# Antibody Fv designs against a DUF4258 domain-containing protein

Target, a DUF4258 domain-containing protein from Hyphomicrobiales: MTPAKGAAFHFTNHALAMMAERSIAREWVERTLLEPEHVEPDPRHAAVLRAFRPLPERDGRVLRVVYRHVDTHFHVITMFLDRGRSK

Starting Fv, with VH and VL each numbered sequentially: VH: QVQLVQSGAEVKKPGASVKLSCKASGFTFLLTYISWVRQAPGQGLEWMGEINIYFGTTNYAQKFQGRVTITADTSTSTAYMELSSLRSEDTAVYYCARRSRYVDFGGGGRLYYYFDSWGQGTLVTVSS VL: DIQMTQSPSSLSASVGDKVTITCHASQGISGSLAWYQQKPGKAPKPLIYAASNLHSGVPSRFSGGGSGADYTLTISSLQPEDFATYYCQQSYSSRWTFGQGTKVEIK

All structures and binding outcomes below were predicted by computation, and none was measured.

1. VH Tyr54Phe with VH Phe105Val came out behind the starting Fv in the prediction, so the start remained the baseline. In CDR-H2, Tyr54 had rested against target Lys5, Phe9, Glu30 and Leu34 and hydrogen-bonded to Glu30. Phenylalanine kept the packing and a backbone hydrogen bond to Lys5, but had no hydroxyl to offer Glu30. In CDR-H3, Phe105 had covered target strand residues Val39, Glu40, Pro41 and Leu49, whereas the smaller valine reached only Pro41. Either loss could have mattered.

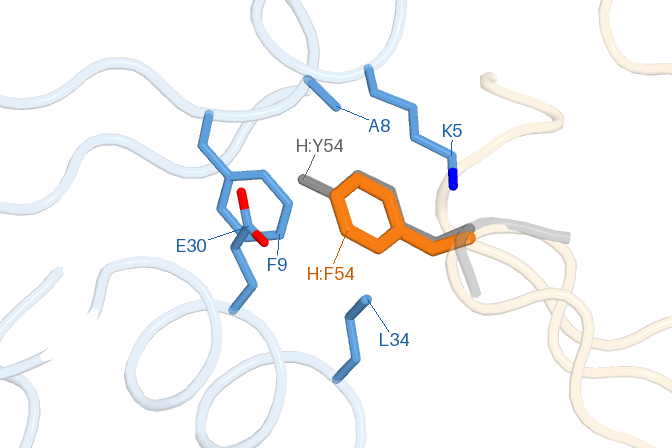
VH Tyr54Phe, with the old side chain in gray, the new one in orange, and target residues including Lys5, Phe9, Glu30 and Leu34 in blue. Throughout, dashed lines are the polar contacts of just the one model drawn; the text goes by what most predictions agree on, which may be fewer bonds.

2. VH Tyr54Ile with VH Phe105Leu was predicted to be very harmful relative to the baseline. The Fv could not be placed reliably on the target, leaving no new contacts to interpret. Both edits replaced an aromatic ring with a branched aliphatic group, which suggested that hydrophobicity alone was insufficient at one or both positions.

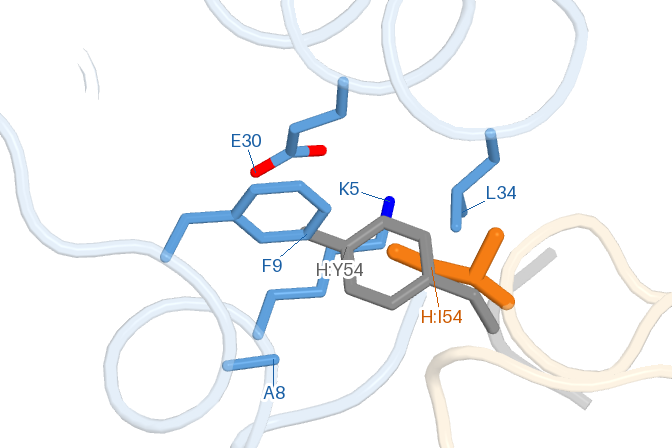
VH Tyr54Ile beside target Lys5, Phe9, Glu30 and Leu34.

3. VH Phe55Asn with VH Val103Trp was expected to reduce affinity sharply, and its binding orientation was uncertain. In the baseline, Phe55 of CDR-H2 lay along a target helix at Glu27, Glu30, Arg31 and Leu34, while Val103 of CDR-H3 touched target Val39. The small, polar asparagine may have covered the helix poorly, or tryptophan may have been too bulky beside the strand.

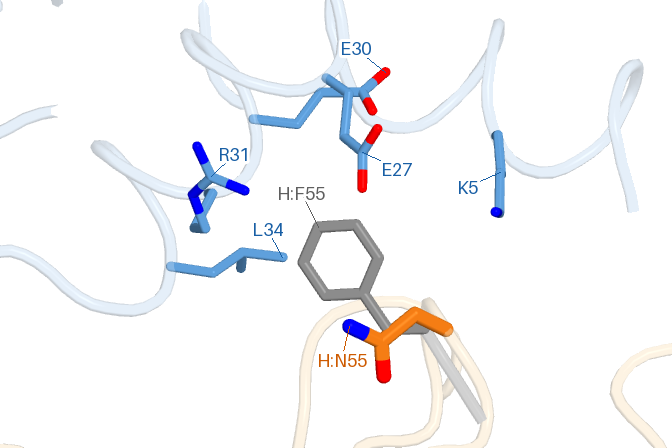
VH Phe55Asn, laid onto the baseline pose, near target Glu27, Glu30, Arg31 and Leu34.

4. The CDR-H3 edits VH Gly108Asn and VH Leu111Tyr came out far behind the baseline in the prediction. Gly108 had only grazed target His38, and Leu111 had sat against target Pro36 and His38. No dependable complex emerged. Replacing glycine could have restricted the loop's shape, and tyrosine could have crowded the space that leucine filled.

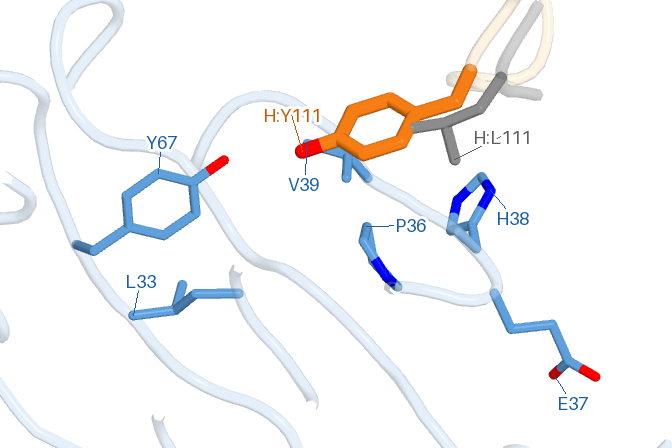
VH Leu111Tyr beside target Pro36, Glu37, His38 and Val39.

5. VH Tyr54Leu with VH Gly108Asp was predicted to be highly damaging, and the Fv again lacked a well-defined position. Leucine removed both the ring and the hydroxyl that had bonded to target Glu30. Aspartate added a charge and reduced backbone freedom near target His38. The two effects could not be separated.

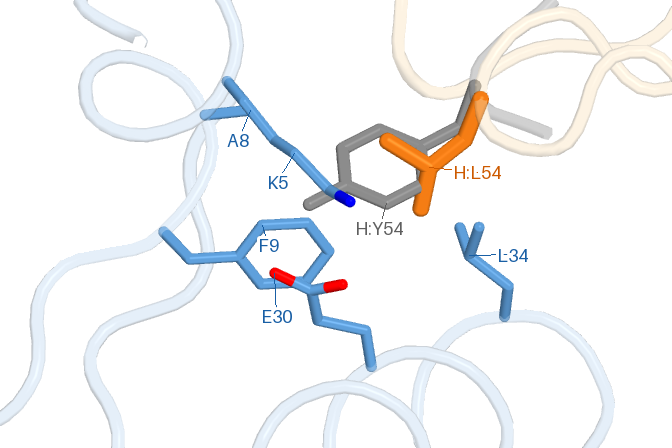
VH Tyr54Leu among target Lys5, Phe9, Glu30 and Leu34.

6. VH Tyr54Asp, made alone, was expected to hurt greatly. With no trustworthy placement, the explanation had to be inferred from the baseline: a short carboxylate would cover target Phe9 and Leu34 poorly, and could repel target Glu30 where tyrosine had donated a hydrogen bond. This design showed that an edit at position 54 was enough to unsettle the modelled complex.

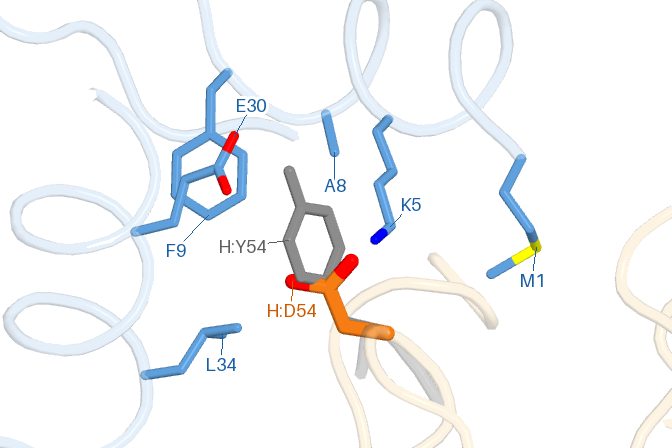
VH Tyr54Asp, superimposed on the baseline pose, with target Lys5, Phe9, Glu30 and Leu34.

7. Pairing VH Thr28Lys with VH Tyr54Phe put the design far behind in the prediction. Thr28 of CDR-H1 had made only glancing contact with target Thr72, and phenylalanine again removed the hydroxyl facing target Glu30. Design 1 had kept a defined binding mode with Phe54, but this one did not. The long, charged lysine may therefore have added to the damage, though it was never tried alone.

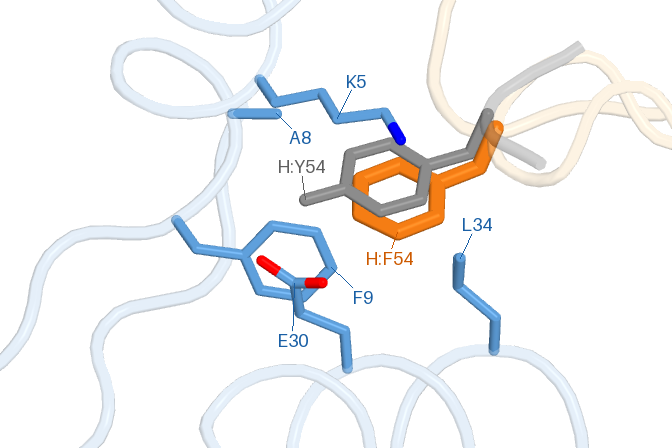
VH Tyr54Phe, laid onto the baseline pose, near target Lys5, Phe9, Glu30 and Leu34.

8. VH Thr32Ser with VH Phe115Leu was predicted to be helpful, and both edits entered the baseline. Neither position 32 in CDR-H1 nor position 115 in CDR-H3 touched the target consistently, before or after. Elsewhere, VH Tyr54 gained a hydrogen bond to the backbone of target Lys5. The smaller side chains may have let the loops settle differently, but their own contacts did not explain the gain.

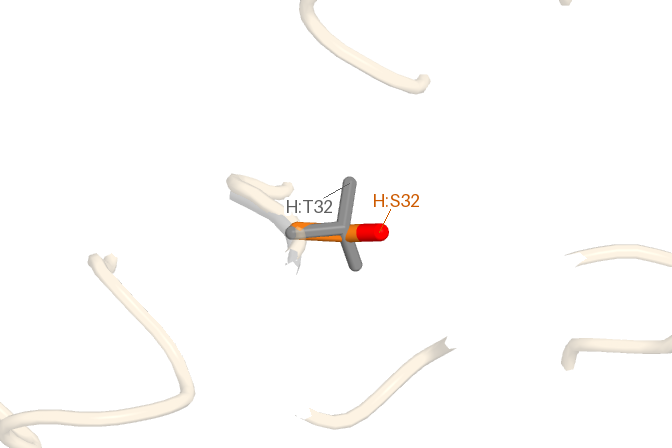
VH Thr32Ser, with no target residue close enough to be drawn.

9. VH Thr28His with VH Leu30Trp, both in CDR-H1, was expected to reduce affinity severely. In the new baseline, Thr28 touched and hydrogen-bonded to Thr72 in a target loop, and Leu30 leaned on target Lys5. The edited Fv had no reliable orientation. Larger rings may not have fitted at this edge of the interface, and histidine may have broken the bond to Thr72.

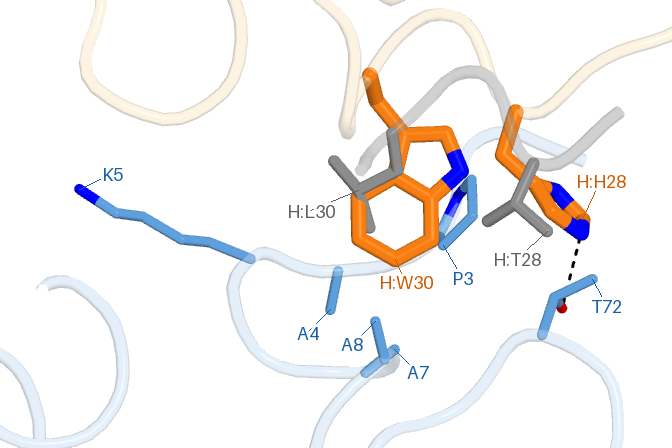
VH Leu30Trp and VH Thr28His near target Lys5, Ala8 and Thr72.

10. VH Phe55Tyr was predicted to be harmful. Tyrosine formed a hydrogen bond to the backbone of target Arg31 and still touched Leu34, but lost phenylalanine's packing against target Glu27, Glu30 and Arg31. Accommodating the hydroxyl probably shifted the ring off the helix, and the new bond apparently did not compensate.

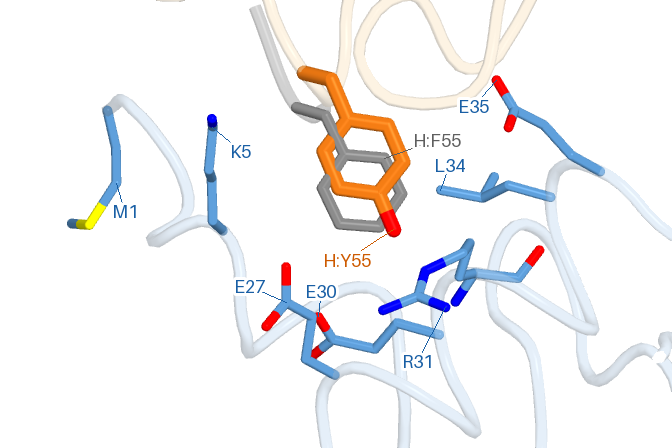
VH Phe55Tyr beside target Glu27, Glu30, Arg31 and Leu34.

11. VH Tyr33Phe came out ahead in the prediction and was carried forward. This CDR-H1 residue exchanged a hydrogen bond to target loop residue Glu35 for packing against it, and the backbone of VH Thr74 gained a hydrogen bond to target Thr2. The hydroxyl may have been dispensable because Glu35 had another partner in VH Asn52. A polar group gives up bonds to water on entering an interface, so its hydrogen bond is not always a net gain.

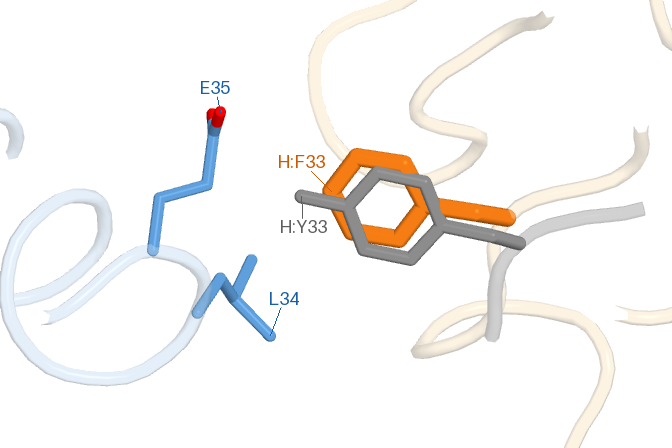
VH Tyr33Phe next to target Leu34 and Glu35.

12. VH Tyr54Leu with VH Phe55Arg was predicted to be very damaging compared with the updated baseline. Leu54 still touched target Lys5, Phe9, Glu30 and Leu34 but made none of tyrosine's hydrogen bonds. Arg55 formed a salt bridge with target Glu27, yet gave up packing against Glu30, Arg31 and Leu34 and brought its positive charge close to that of Arg31. VH Arg101 gained a hydrogen bond to the backbone of target Leu34, while VH Thr74 lost its bond to target Thr2. The losses and the repulsion seemed to outweigh the new bonds.

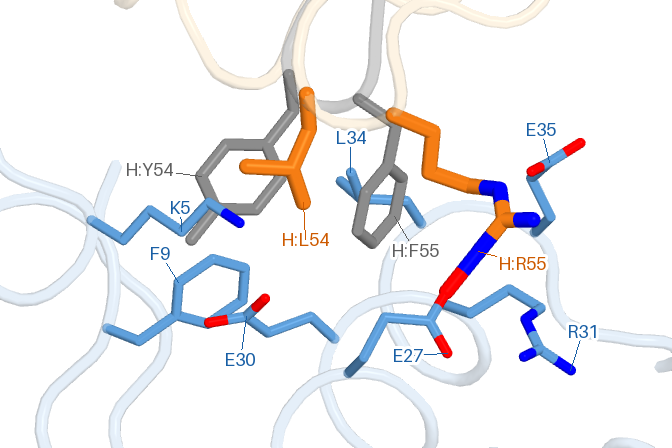
VH Tyr54Leu and VH Phe55Arg with target Lys5, Phe9, Glu27, Glu30, Arg31 and Leu34.

13. VH Phe33His with VH Leu111Pro was expected to hurt, and the baseline stood. Histidine restored a hydrogen bond to target Glu35 in place of packing. Proline touched target Glu37 instead of Pro36 and His38, and may also have constrained CDR-H3. The result agreed with design 11 in favoring packing at position 33, but the proline could equally have been responsible.

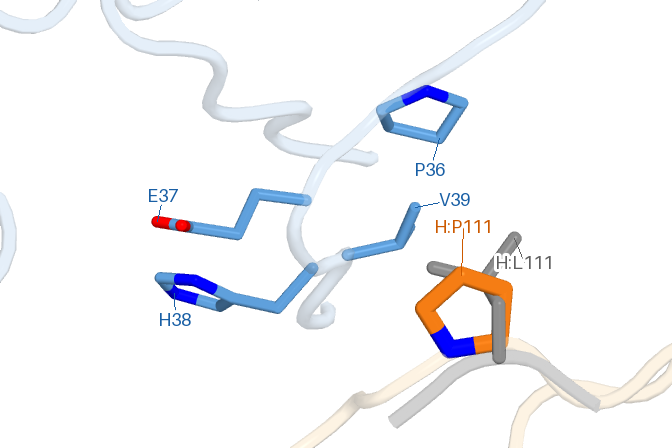
VH Leu111Pro beside target Pro36, Glu37, His38 and Val39.

14. VH Leu30Ile with VL Gly31Lys was predicted to be advantageous and became the baseline. Isoleucine lay against target Lys5 as leucine had, and VL position 31, in CDR-L1, made no lasting target contact with either residue. VH Leu111 extended its packing to target Val39, while the bond from VH Thr74 to target Thr2 disappeared. A small repositioning of the Fv was plausible, but the contacts did not reveal which edit helped.

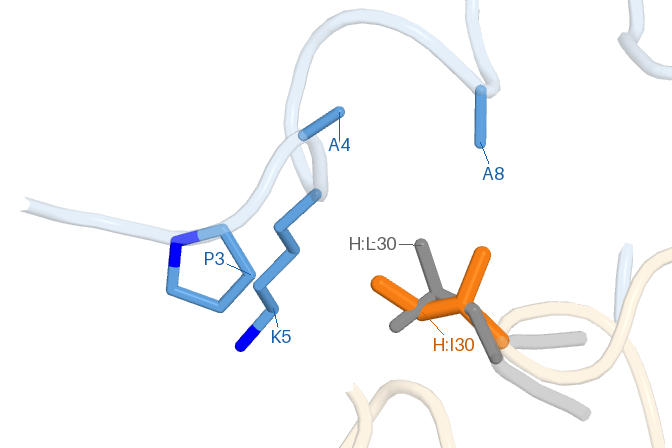
VH Leu30Ile near target Pro3, Ala4, Lys5 and Ala8.

15. With VH Phe55Glu, the design fell far behind the baseline in the prediction and had no settled binding mode. Glutamate removed the ring that had covered the target helix and would have placed a negative charge near target Glu27 and Glu30. Repulsion may have contributed, but lost packing was the explanation that also fitted the neutral and positive replacements.

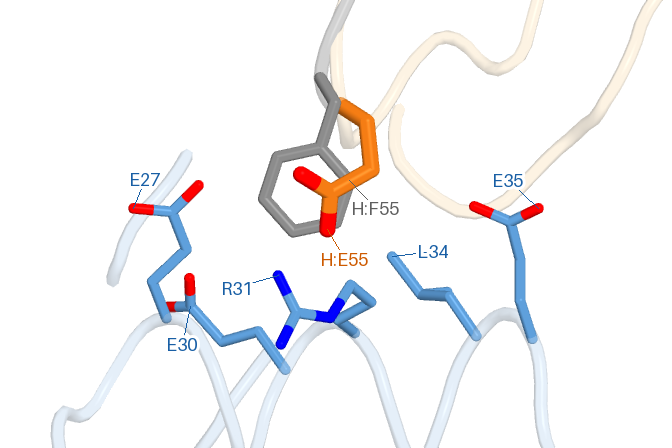
VH Phe55Glu, superimposed on the baseline pose, near target Glu27, Glu30, Arg31 and Leu34.

Design 14 was the best overall and came out far ahead of the start in the prediction, with a confidently modelled interface. It carried VH Leu30Ile, Thr32Ser, Tyr33Phe and Phe115Leu, together with VL Gly31Lys.

Final Fv: VH: QVQLVQSGAEVKKPGASVKLSCKASGFTFILSFISWVRQAPGQGLEWMGEINIYFGTTNYAQKFQGRVTITADTSTSTAYMELSSLRSEDTAVYYCARRSRYVDFGGGGRLYYYLDSWGQGTLVTVSS VL: DIQMTQSPSSLSASVGDKVTITCHASQGISKSLAWYQQKPGKAPKPLIYAASNLHSGVPSRFSGGGSGADYTLTISSLQPEDFATYYCQQSYSSRWTFGQGTKVEIK

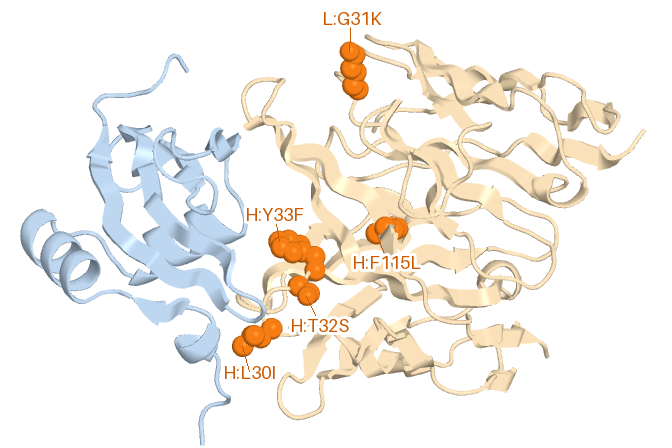
The whole final complex, with the target in pale blue, the Fv in pale orange and the side chains that differ from the start as orange spheres.

The predictions favored an interface carried by VH, with two aromatic residues in CDR-H2. Tyr54 supplied a ring against target Phe9 and Leu34 and a hydroxyl for Glu30, while Phe55 spread a nonpolar ring along the helix. In CDR-H1, they favored phenylalanine at 33 against target Glu35, leaving the hydrogen bond to VH Asn52. The best design also had compact VH Thr28 and Ile30, with the unedited VH Leu31 against target Ala8, Phe9, Leu34 and Phe74.

In CDR-H3, it kept the hydrophobic Val103, Phe105 and Leu111 around target Val39, along with the flexible Gly108. VH Arg101 and Gly109, neither of them edited, hydrogen-bonded to the target backbone at Leu33 and Val39, respectively.

The predictions disfavored every design that replaced VH Tyr54 or Phe55, and an acidic residue at either position was very damaging even alone. Bulkier residues at VH 28, 30, 103 or 111, proline at 111, and loss of Phe105 or Gly108 also looked unfavorable, although that evidence came only from paired edits. The predicted gains came from conservative edits at the interface and edits outside direct contact, with the CDR-H2 pair left intact.